Side-chain replacements in a nanobody designed against holo-[acyl-carrier-protein] synthase

The starting design was a 117-residue nanobody (VHH), modelled against a helical face and the adjoining strands of holo-[acyl-carrier-protein] synthase from Campylobacterota. Nothing here was measured: the structures were predicted, and each effect came from comparing the computed interfaces.

Target sequence, possibly one domain of the protein: MIGIDIIKISRMGALLERFGSKAMGRFLSKDEIELVKNHKTASGFWAAKEACSKALGVGIGAECGFHDITIFKSSNGAPNIRLSQKIVKEFNVKSISLSITHDGEYAIAVVTIESTAANKI

Starting nanobody: QLQLVESGGGLVQAGGSMRLSCAASGSGSSTFAGWHRQAPGKQRELVAAIFGPIPFADDSVKGRFTISRDNTKNTVYLQMNSLKVEDTAVYYCARDTYSGIVDREYWGQGTQVTVSS

Predicted complex (target, then binder):
Amino acid sequence: MIGIDIIKISRMGALLERFGSKAMGRFLSKDEIELVKNHKTASGFWAAKEACSKALGVGIGAECGFHDITIFKSSNGAPNIRLSQKIVKEFNVKSISLSITHDGEYAIAVVTIESTAANKI
Amino acid sequence: QLQLVESGGGLVQAGGSMRLSCAASGSGSSTFAGWHRQAPGKQRELVAAIFGPIPFADDSVKGRFTISRDNTKNTVYLQMNSLKVEDTAVYYCARDTYSGIVDREYWGQGTQVTVSS
């Protein structure tokens, strides 16, 4: 399963400048906010969570919320992604991978999810 | 292509309420929708936005203005309560659309809101 999302960095920037740092808490945890260096990073994290929900086939909502999806840095500094236990069990998630890029005015994220329709281990 | 039709503006007494609507026609979805206002001699300012499922309001209108979205009608609303004379402005609806990789920002023509004392 694959999901992709694109967001205009200036739109996220306008949101955060107008509504303040509390706006980030609406879609990011405290630990995730500490990783945000600028509006580009915030845009990338948003796009990653939207792409993830699309890969699950549900979008952000009752079945999969922003706080069910966590962005973190791996040991090599690359952004990585994990899901809450609820989502892993509900969707039989075997693996998840993330890529984020920024180009000009946009942040783009791609998420791939391997899942099984078969029995749990 | 996206066309935006704003409605609901007009004259209202201070302390009153008004609901603005922004209906979109055409194809496309967007994560962002926002209401901007421009008072005479002032710069256009963002007063409320909805980003995905999350509404935001500027501190100057917080508790008084509420943005909402009805995806089945492709319409964004601004509920304005406890209106003040300083809320007098032309209100513009803005929405983004992502058609492939092409980003387009769409604006309504504006609706006048006049708050009398």

Numbering is sequential along each chain and follows no antibody scheme. The binder's CDR2 lay across the helices, with its Phe51 among target Ile7, Arg11, Met12, Leu15 and Trp46, its Ile54 against target Arg26, Trp46 and Phe66, and its Phe56 against target Leu15, Phe19, Ala23 and Arg26. Target Arg11 met Phe32 of CDR1 and formed salt bridges with Asp96 and Glu105 of CDR3, while target Arg18 paired with binder Glu45 and Asp58. Each variant was built on the best design so far, called the template.

The first variant, p.Phe56Leu/p.Asp96Gly, was predicted to diminish binding. In CDR2, leucine kept target Phe19 and Ala23 but no longer reached Leu15 or Arg26. In CDR3, glycine gave up the salt bridge to target Arg11, which paired with binder Asp103 instead. Either replacement could have been responsible, and the starting design remained the template.

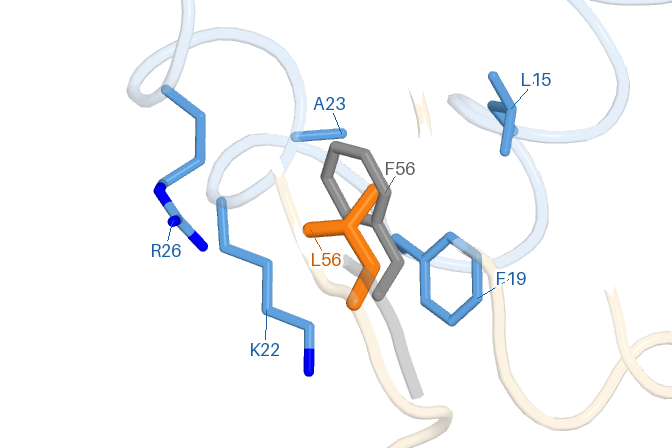
The p.Phe56Leu replacement beside target Leu15, Phe19, Ala23 and Arg26, with the old side chain in gray, the new one in orange and target residues in blue. Throughout, dashed lines are the polar contacts of just the one model drawn; the text counts only contacts that most of the models share.

With p.Pro53Val/p.Asp103Ile, predicted affinity rose. Asp103 in CDR3 had formed a salt bridge with target Lys8 but also sat near the like charge of target Glu105. Isoleucine instead lay against target Ile7 and Tyr106 and made a backbone hydrogen bond to the latter. In CDR2, Pro53 had rested on target Phe66, whereas valine only grazed Phe66 and Ile60. A better nonpolar fit along the target's strands seemed the likelier explanation, although the replacements were not separated. Both entered the template.

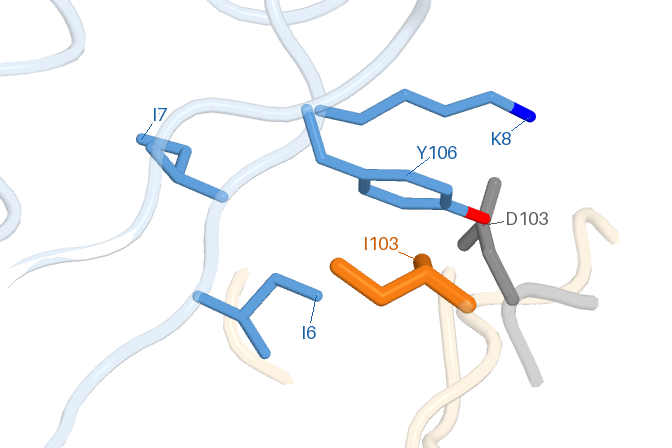
The p.Asp103Ile replacement with target Ile6, Ile7, Lys8 and Tyr106.

Next, p.Phe56Asp gave a large predicted loss. Aspartate stayed against target Phe19 and formed a salt bridge with Arg26, but abandoned Leu15 and Ala23. Elsewhere, binder Ile103 lost its backbone hydrogen bond, while binder Thr31 and Asp96 settled against target Trp46 and Arg11, respectively. The new ion pair probably could not repay the cost of stripping water from a carboxylate in a mostly nonpolar patch. The variant was dropped.

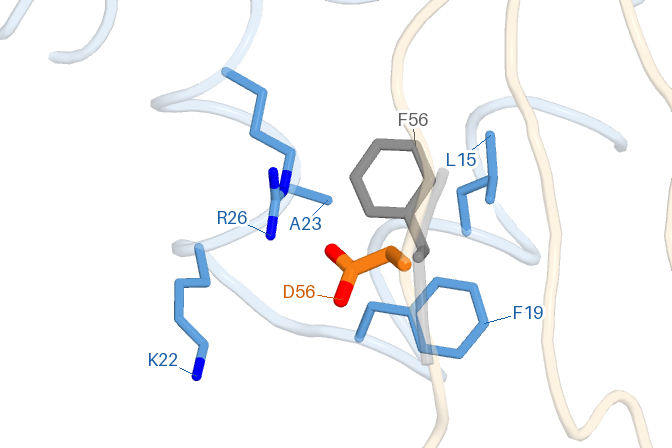
The p.Phe56Asp replacement with target Leu15, Phe19, Lys22, Ala23 and Arg26.

The CDR3 replacement p.Val102Ile left predicted affinity about where it was. Both side chains only brushed target Tyr106, so the extra carbon apparently had little to engage. Valine stayed.

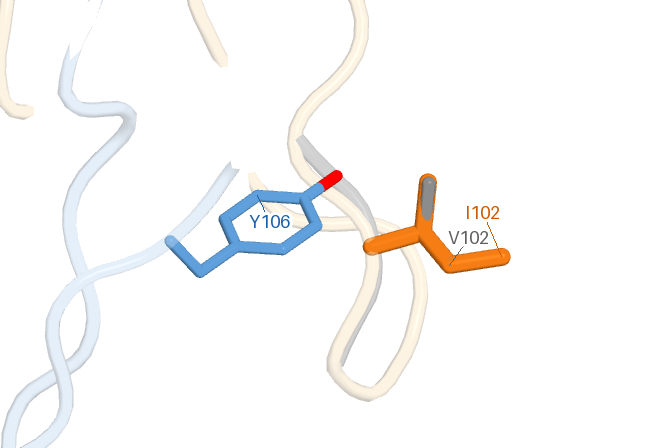
The p.Val102Ile replacement near target Tyr106.

In CDR1, p.Phe32Tyr was predicted to boost binding. The ring still lay against target Arg11 and now reached Leu15 too, although binder Phe56 lost its contacts with target Leu15 and Arg26. Tyrosine keeps an aromatic face for arginine to lie on and adds a polar tip, which may have suited this border between charged and nonpolar surface. No new hydrogen bond appeared, however. Tyr32 was carried forward.

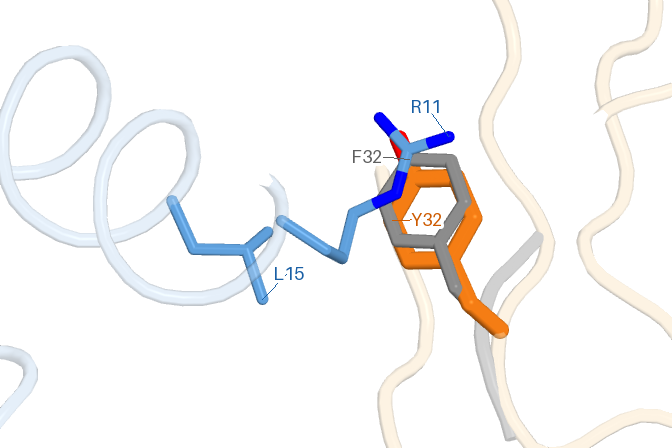
The p.Phe32Tyr replacement with target Arg11 and Leu15.

For p.Asp96Thr/p.Glu105Gly, predicted affinity fell sharply. Both CDR3 carboxylates had paired with target Arg11, and without them the nanobody shifted, leaving its Thr96 against target Ile4 and its Gly105 just within reach of target Ile2. Binder Tyr32 also came away from target Leu15, and framework Leu46 from target Arg18 and Phe19. Such widespread changes suggested that the acidic pair helped set the orientation of the whole binder. The template was kept.

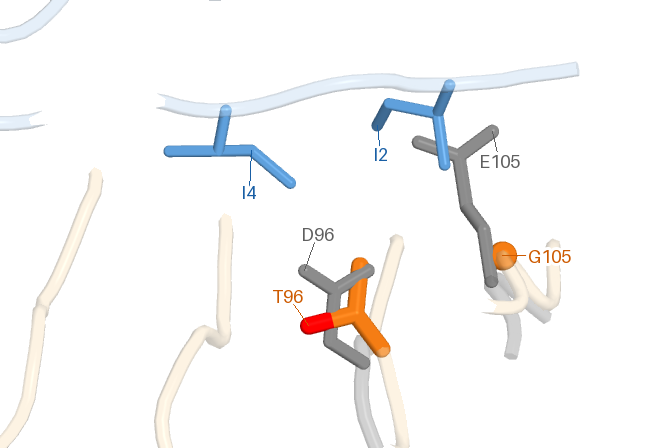
The p.Asp96Thr/p.Glu105Gly replacements near target Ile2 and Ile4, with the old binder laid onto the new pose.

The variant p.Phe51Ile/p.Phe56Ser/p.Asp96Glu/p.Ile103Arg brought a large predicted loss and was discarded. It could not be placed reliably on the target, so its contacts were unknown. In the template, the two phenylalanines had covered nonpolar surface from target Ile7 and Trp46 across to Phe19, binder Asp96 had paired with target Arg11, and binder Ile103 had lain along target Ile7, Lys8 and Tyr106. Lost hydrophobic bulk and a positive charge beside that lysine were plausible causes, but no single replacement could be blamed.

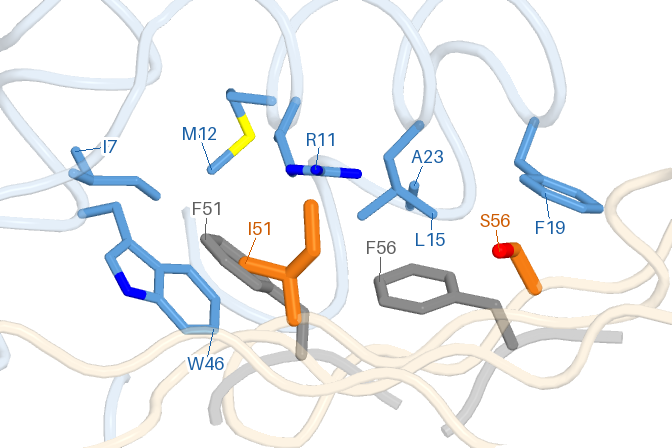
The p.Phe51Ile/p.Phe56Ser replacements with target Ile7, Met12, Leu15, Phe19, Ala23 and Trp46.

On its own, p.Phe51Leu made no appreciable difference to predicted binding. Leucine at this CDR2 position held on to target Ile7, Leu15 and Trp46 and lost only Met12. The site therefore seemed to accept a sizeable hydrophobic side chain with or without a ring. The template did not change.

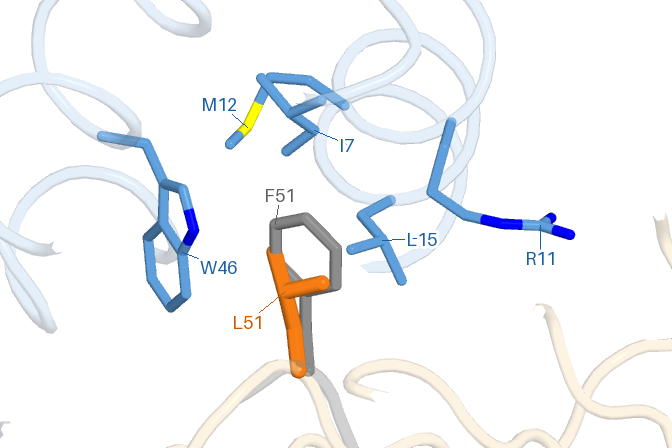
The p.Phe51Leu replacement among target Ile7, Arg11, Met12, Leu15 and Trp46.

The CDR2 combination p.Phe51Leu/p.Ile54Val/p.Phe56Leu/p.Ala57Tyr produced a predicted gain. Binder Leu51 again let go of target Met12, and Val54 kept target Arg26, Trp46 and Phe66 while losing Phe27. Binder Leu56 added target Leu15 to the Phe19 and Ala23 that phenylalanine had covered, and Tyr57, like the alanine before it, only skimmed target Phe19. These contacts did not clearly explain the gain, and no replacement could take sole credit. All four passed into the template. Since Leu56 was acceptable here, suspicion for the first variant's loss leaned toward its glycine, though the backgrounds differed.

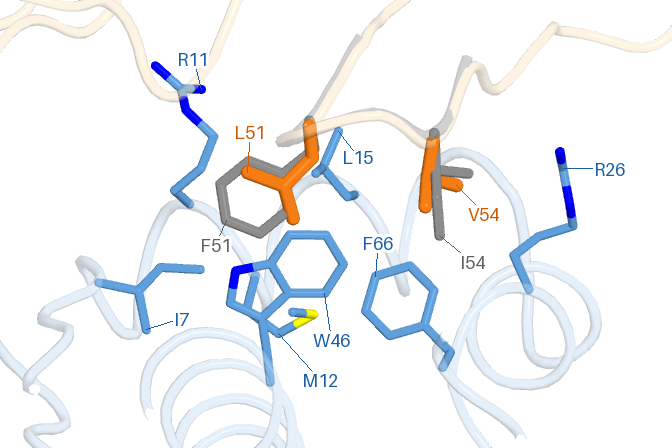
The p.Phe51Leu/p.Ile54Val replacements with target Ile7, Leu15, Arg26, Trp46 and Phe66.

Then p.Leu56Val was predicted to diminish binding greatly. Valine still met target Phe19 and Ala23 but fell short of Leu15, and binder Ala49 lost its contact with target Phe19. Being shorter and branched next to the backbone, valine probably could not fill this patch as leucine or phenylalanine did, so hydrophobicity alone appeared insufficient. Leucine was retained.

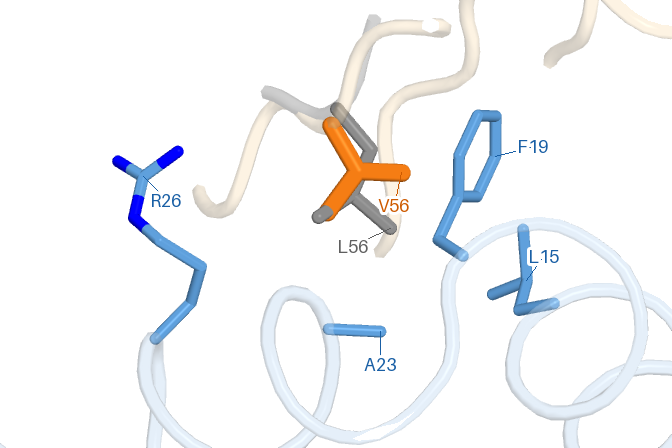
The p.Leu56Val replacement with target Leu15, Phe19, Ala23 and Arg26.

With p.Ile101Leu in CDR3, predicted affinity held roughly steady. Isoleucine had made only glancing contact with target Ile6, and leucine found no consistent partner, so there was presumably little to lose. The replacement was not adopted.

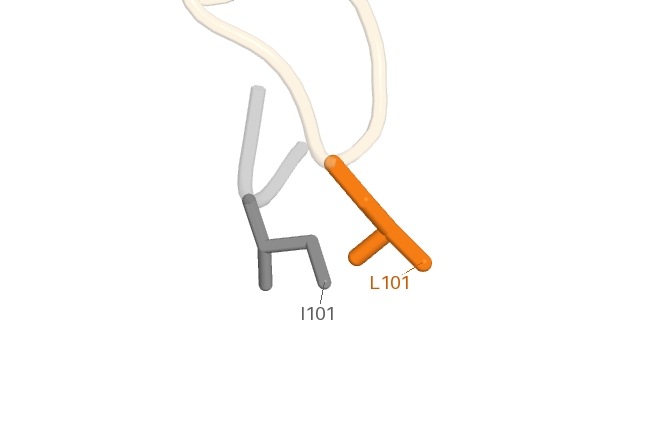
The p.Ile101Leu replacement, with no target residue close enough to be drawn.

The variant p.Tyr57Asn showed a predicted loss. Old and new side chains alike sat at the margin of target Phe19, so the contacts did not account for it. An effect on the shape of CDR2 was conceivable but remained a guess. Tyrosine stayed in the template.

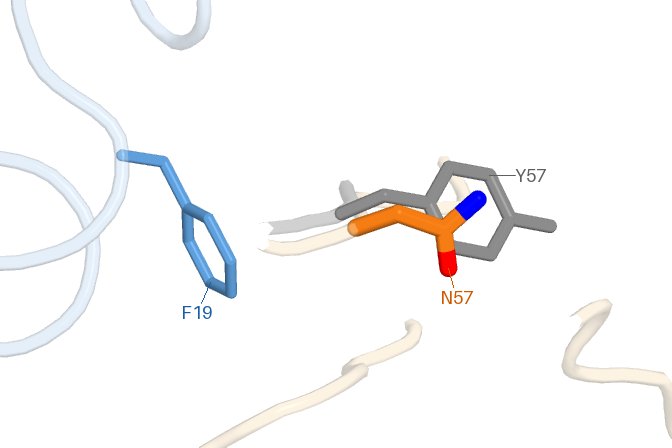
The p.Tyr57Asn replacement near target Phe19.

After p.Ile103Glu, predicted affinity fell. Glutamate kept the backbone hydrogen bond to target Tyr106 and added another to Lys8, but lost isoleucine's side-chain contacts with target Ile6, Ile7 and Tyr106. Together with the earlier gain when aspartate left this CDR3 position, that suggested nonpolar coverage of the strands was worth more than extra polar bonding. Isoleucine was kept.

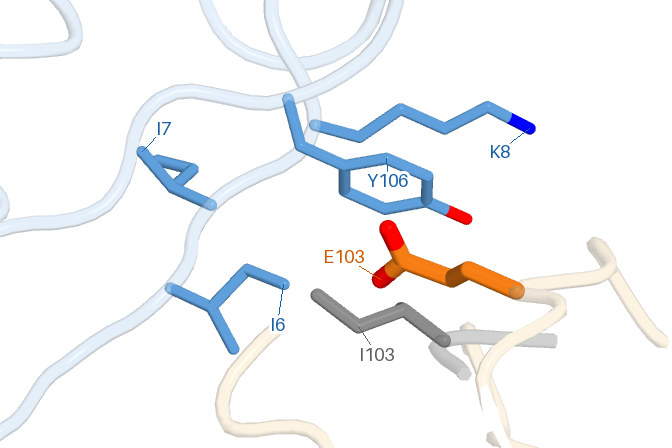
The p.Ile103Glu replacement with target Ile6, Ile7, Lys8 and Tyr106.

The combination p.Tyr32Arg/p.Gly52Asp/p.Asp96Ser/p.Glu105Tyr was predicted to diminish binding severely, and no dependable arrangement of the complex emerged. Binder Tyr32, Asp96 and Glu105 had all surrounded target Arg11, so the variant removed that arginine's acidic partners and put another positive charge next to it. Binder Gly52 had lain at the edge of target Trp46 and Glu50, where aspartate might have been crowded or repelled. Any of these could have contributed, and none was carried forward.

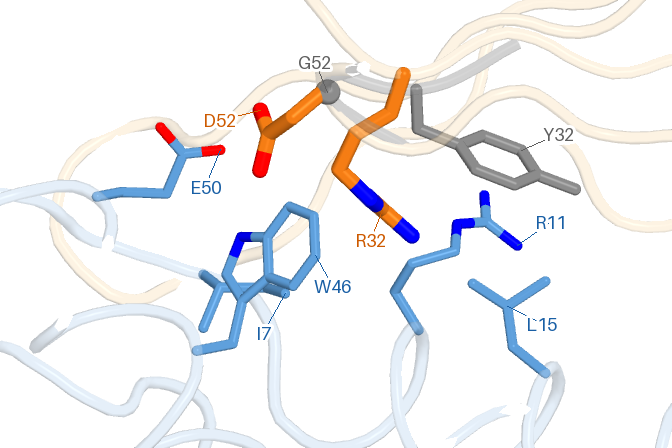
The p.Tyr32Arg/p.Gly52Asp replacements near target Arg11, Leu15, Trp46 and Glu50, with the variant laid onto the earlier design's pose.

For p.Thr31Asn/p.Val54Leu/p.Leu56Phe/p.Val102Ile, predicted binding was essentially unchanged. Binder Asn31 edged up to target Trp46 and Glu50, where threonine had made no lasting contact, and Leu54 added target Phe27. Binder Phe56 traded target Leu15 for Arg26, while position 102 stayed at the fringe of target Tyr106. The replacements may each have been tolerated, or their effects may have cancelled. The template stood.

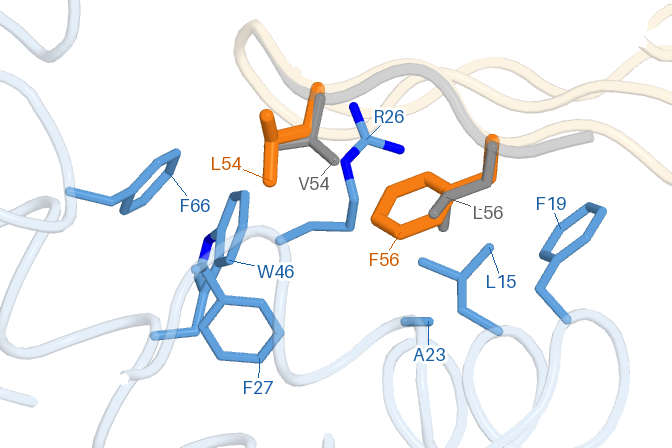
The p.Val54Leu/p.Leu56Phe replacements with target Leu15, Phe19, Arg26, Phe27, Trp46 and Phe66.

With p.Ala49Val/p.Asp96Asn, predicted affinity fell steeply, and the binder's position became uncertain. Ala49 in CDR2 had sat against target Phe19, where valine may have been too bulky, and asparagine removed the charge with which binder Asp96 had paired with target Arg11. Every variant that altered Asp96 had fared worse, but each carried other replacements, so its importance remained an inference. This one was also set aside.

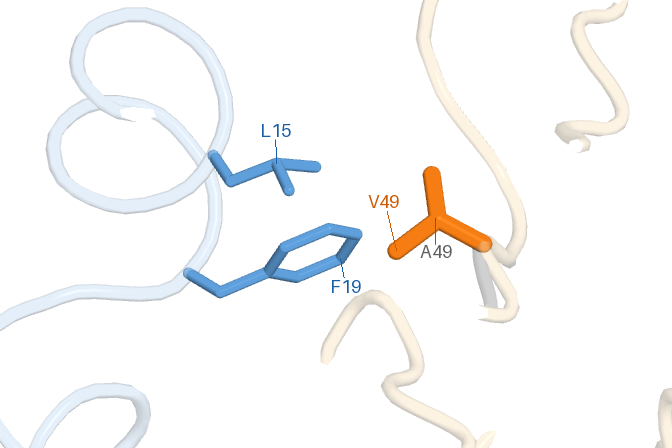
The p.Ala49Val replacement near target Leu15 and Phe19, with the variant laid onto the earlier design's pose.

The best design overall was p.Phe32Tyr/p.Phe51Leu/p.Pro53Val/p.Ile54Val/p.Phe56Leu/p.Ala57Tyr/p.Asp103Ile, which had a confidently modelled interface and a large predicted gain over the start.

Final nanobody: QLQLVESGGGLVQAGGSMRLSCAASGSGSSTYAGWHRQAPGKQRELVAAILGVVPLYDDSVKGRFTISRDNTKNTVYLQMNSLKVEDTAVYYCARDTYSGIVIREYWGQGTQVTVSS

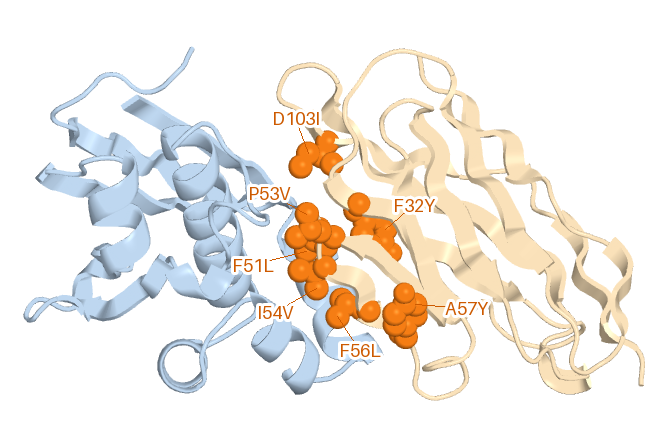
The whole final complex, with the target in pale blue, the binder in pale orange and the side chains that differ from the start as orange spheres.

The predictions favored a hydrophobic CDR2 spread over the target's helices. That meant leucine or phenylalanine at binder position 51 against target Ile7, Leu15 and Trp46, an aliphatic residue at binder position 54 against target Arg26, Trp46 and Phe66, and leucine or phenylalanine at binder position 56 against target Phe19 and Ala23. They also favored binder Ile103 along the strands, Tyr32 across target Arg11 and Leu15 and, for unclear reasons, tyrosine over asparagine at binder position 57.

Around that core, the best design kept binder Asp96 and Glu105 paired with target Arg11, and binder Glu45 and Asp58, which were never varied, paired with target Arg18. The predictions argued against a short or charged side chain at binder position 56, an acid at 103, and combinations that disturbed the acidic partners of target Arg11. Conservative replacements at the binder's peripheral positions 101 and 102 offered no predicted benefit.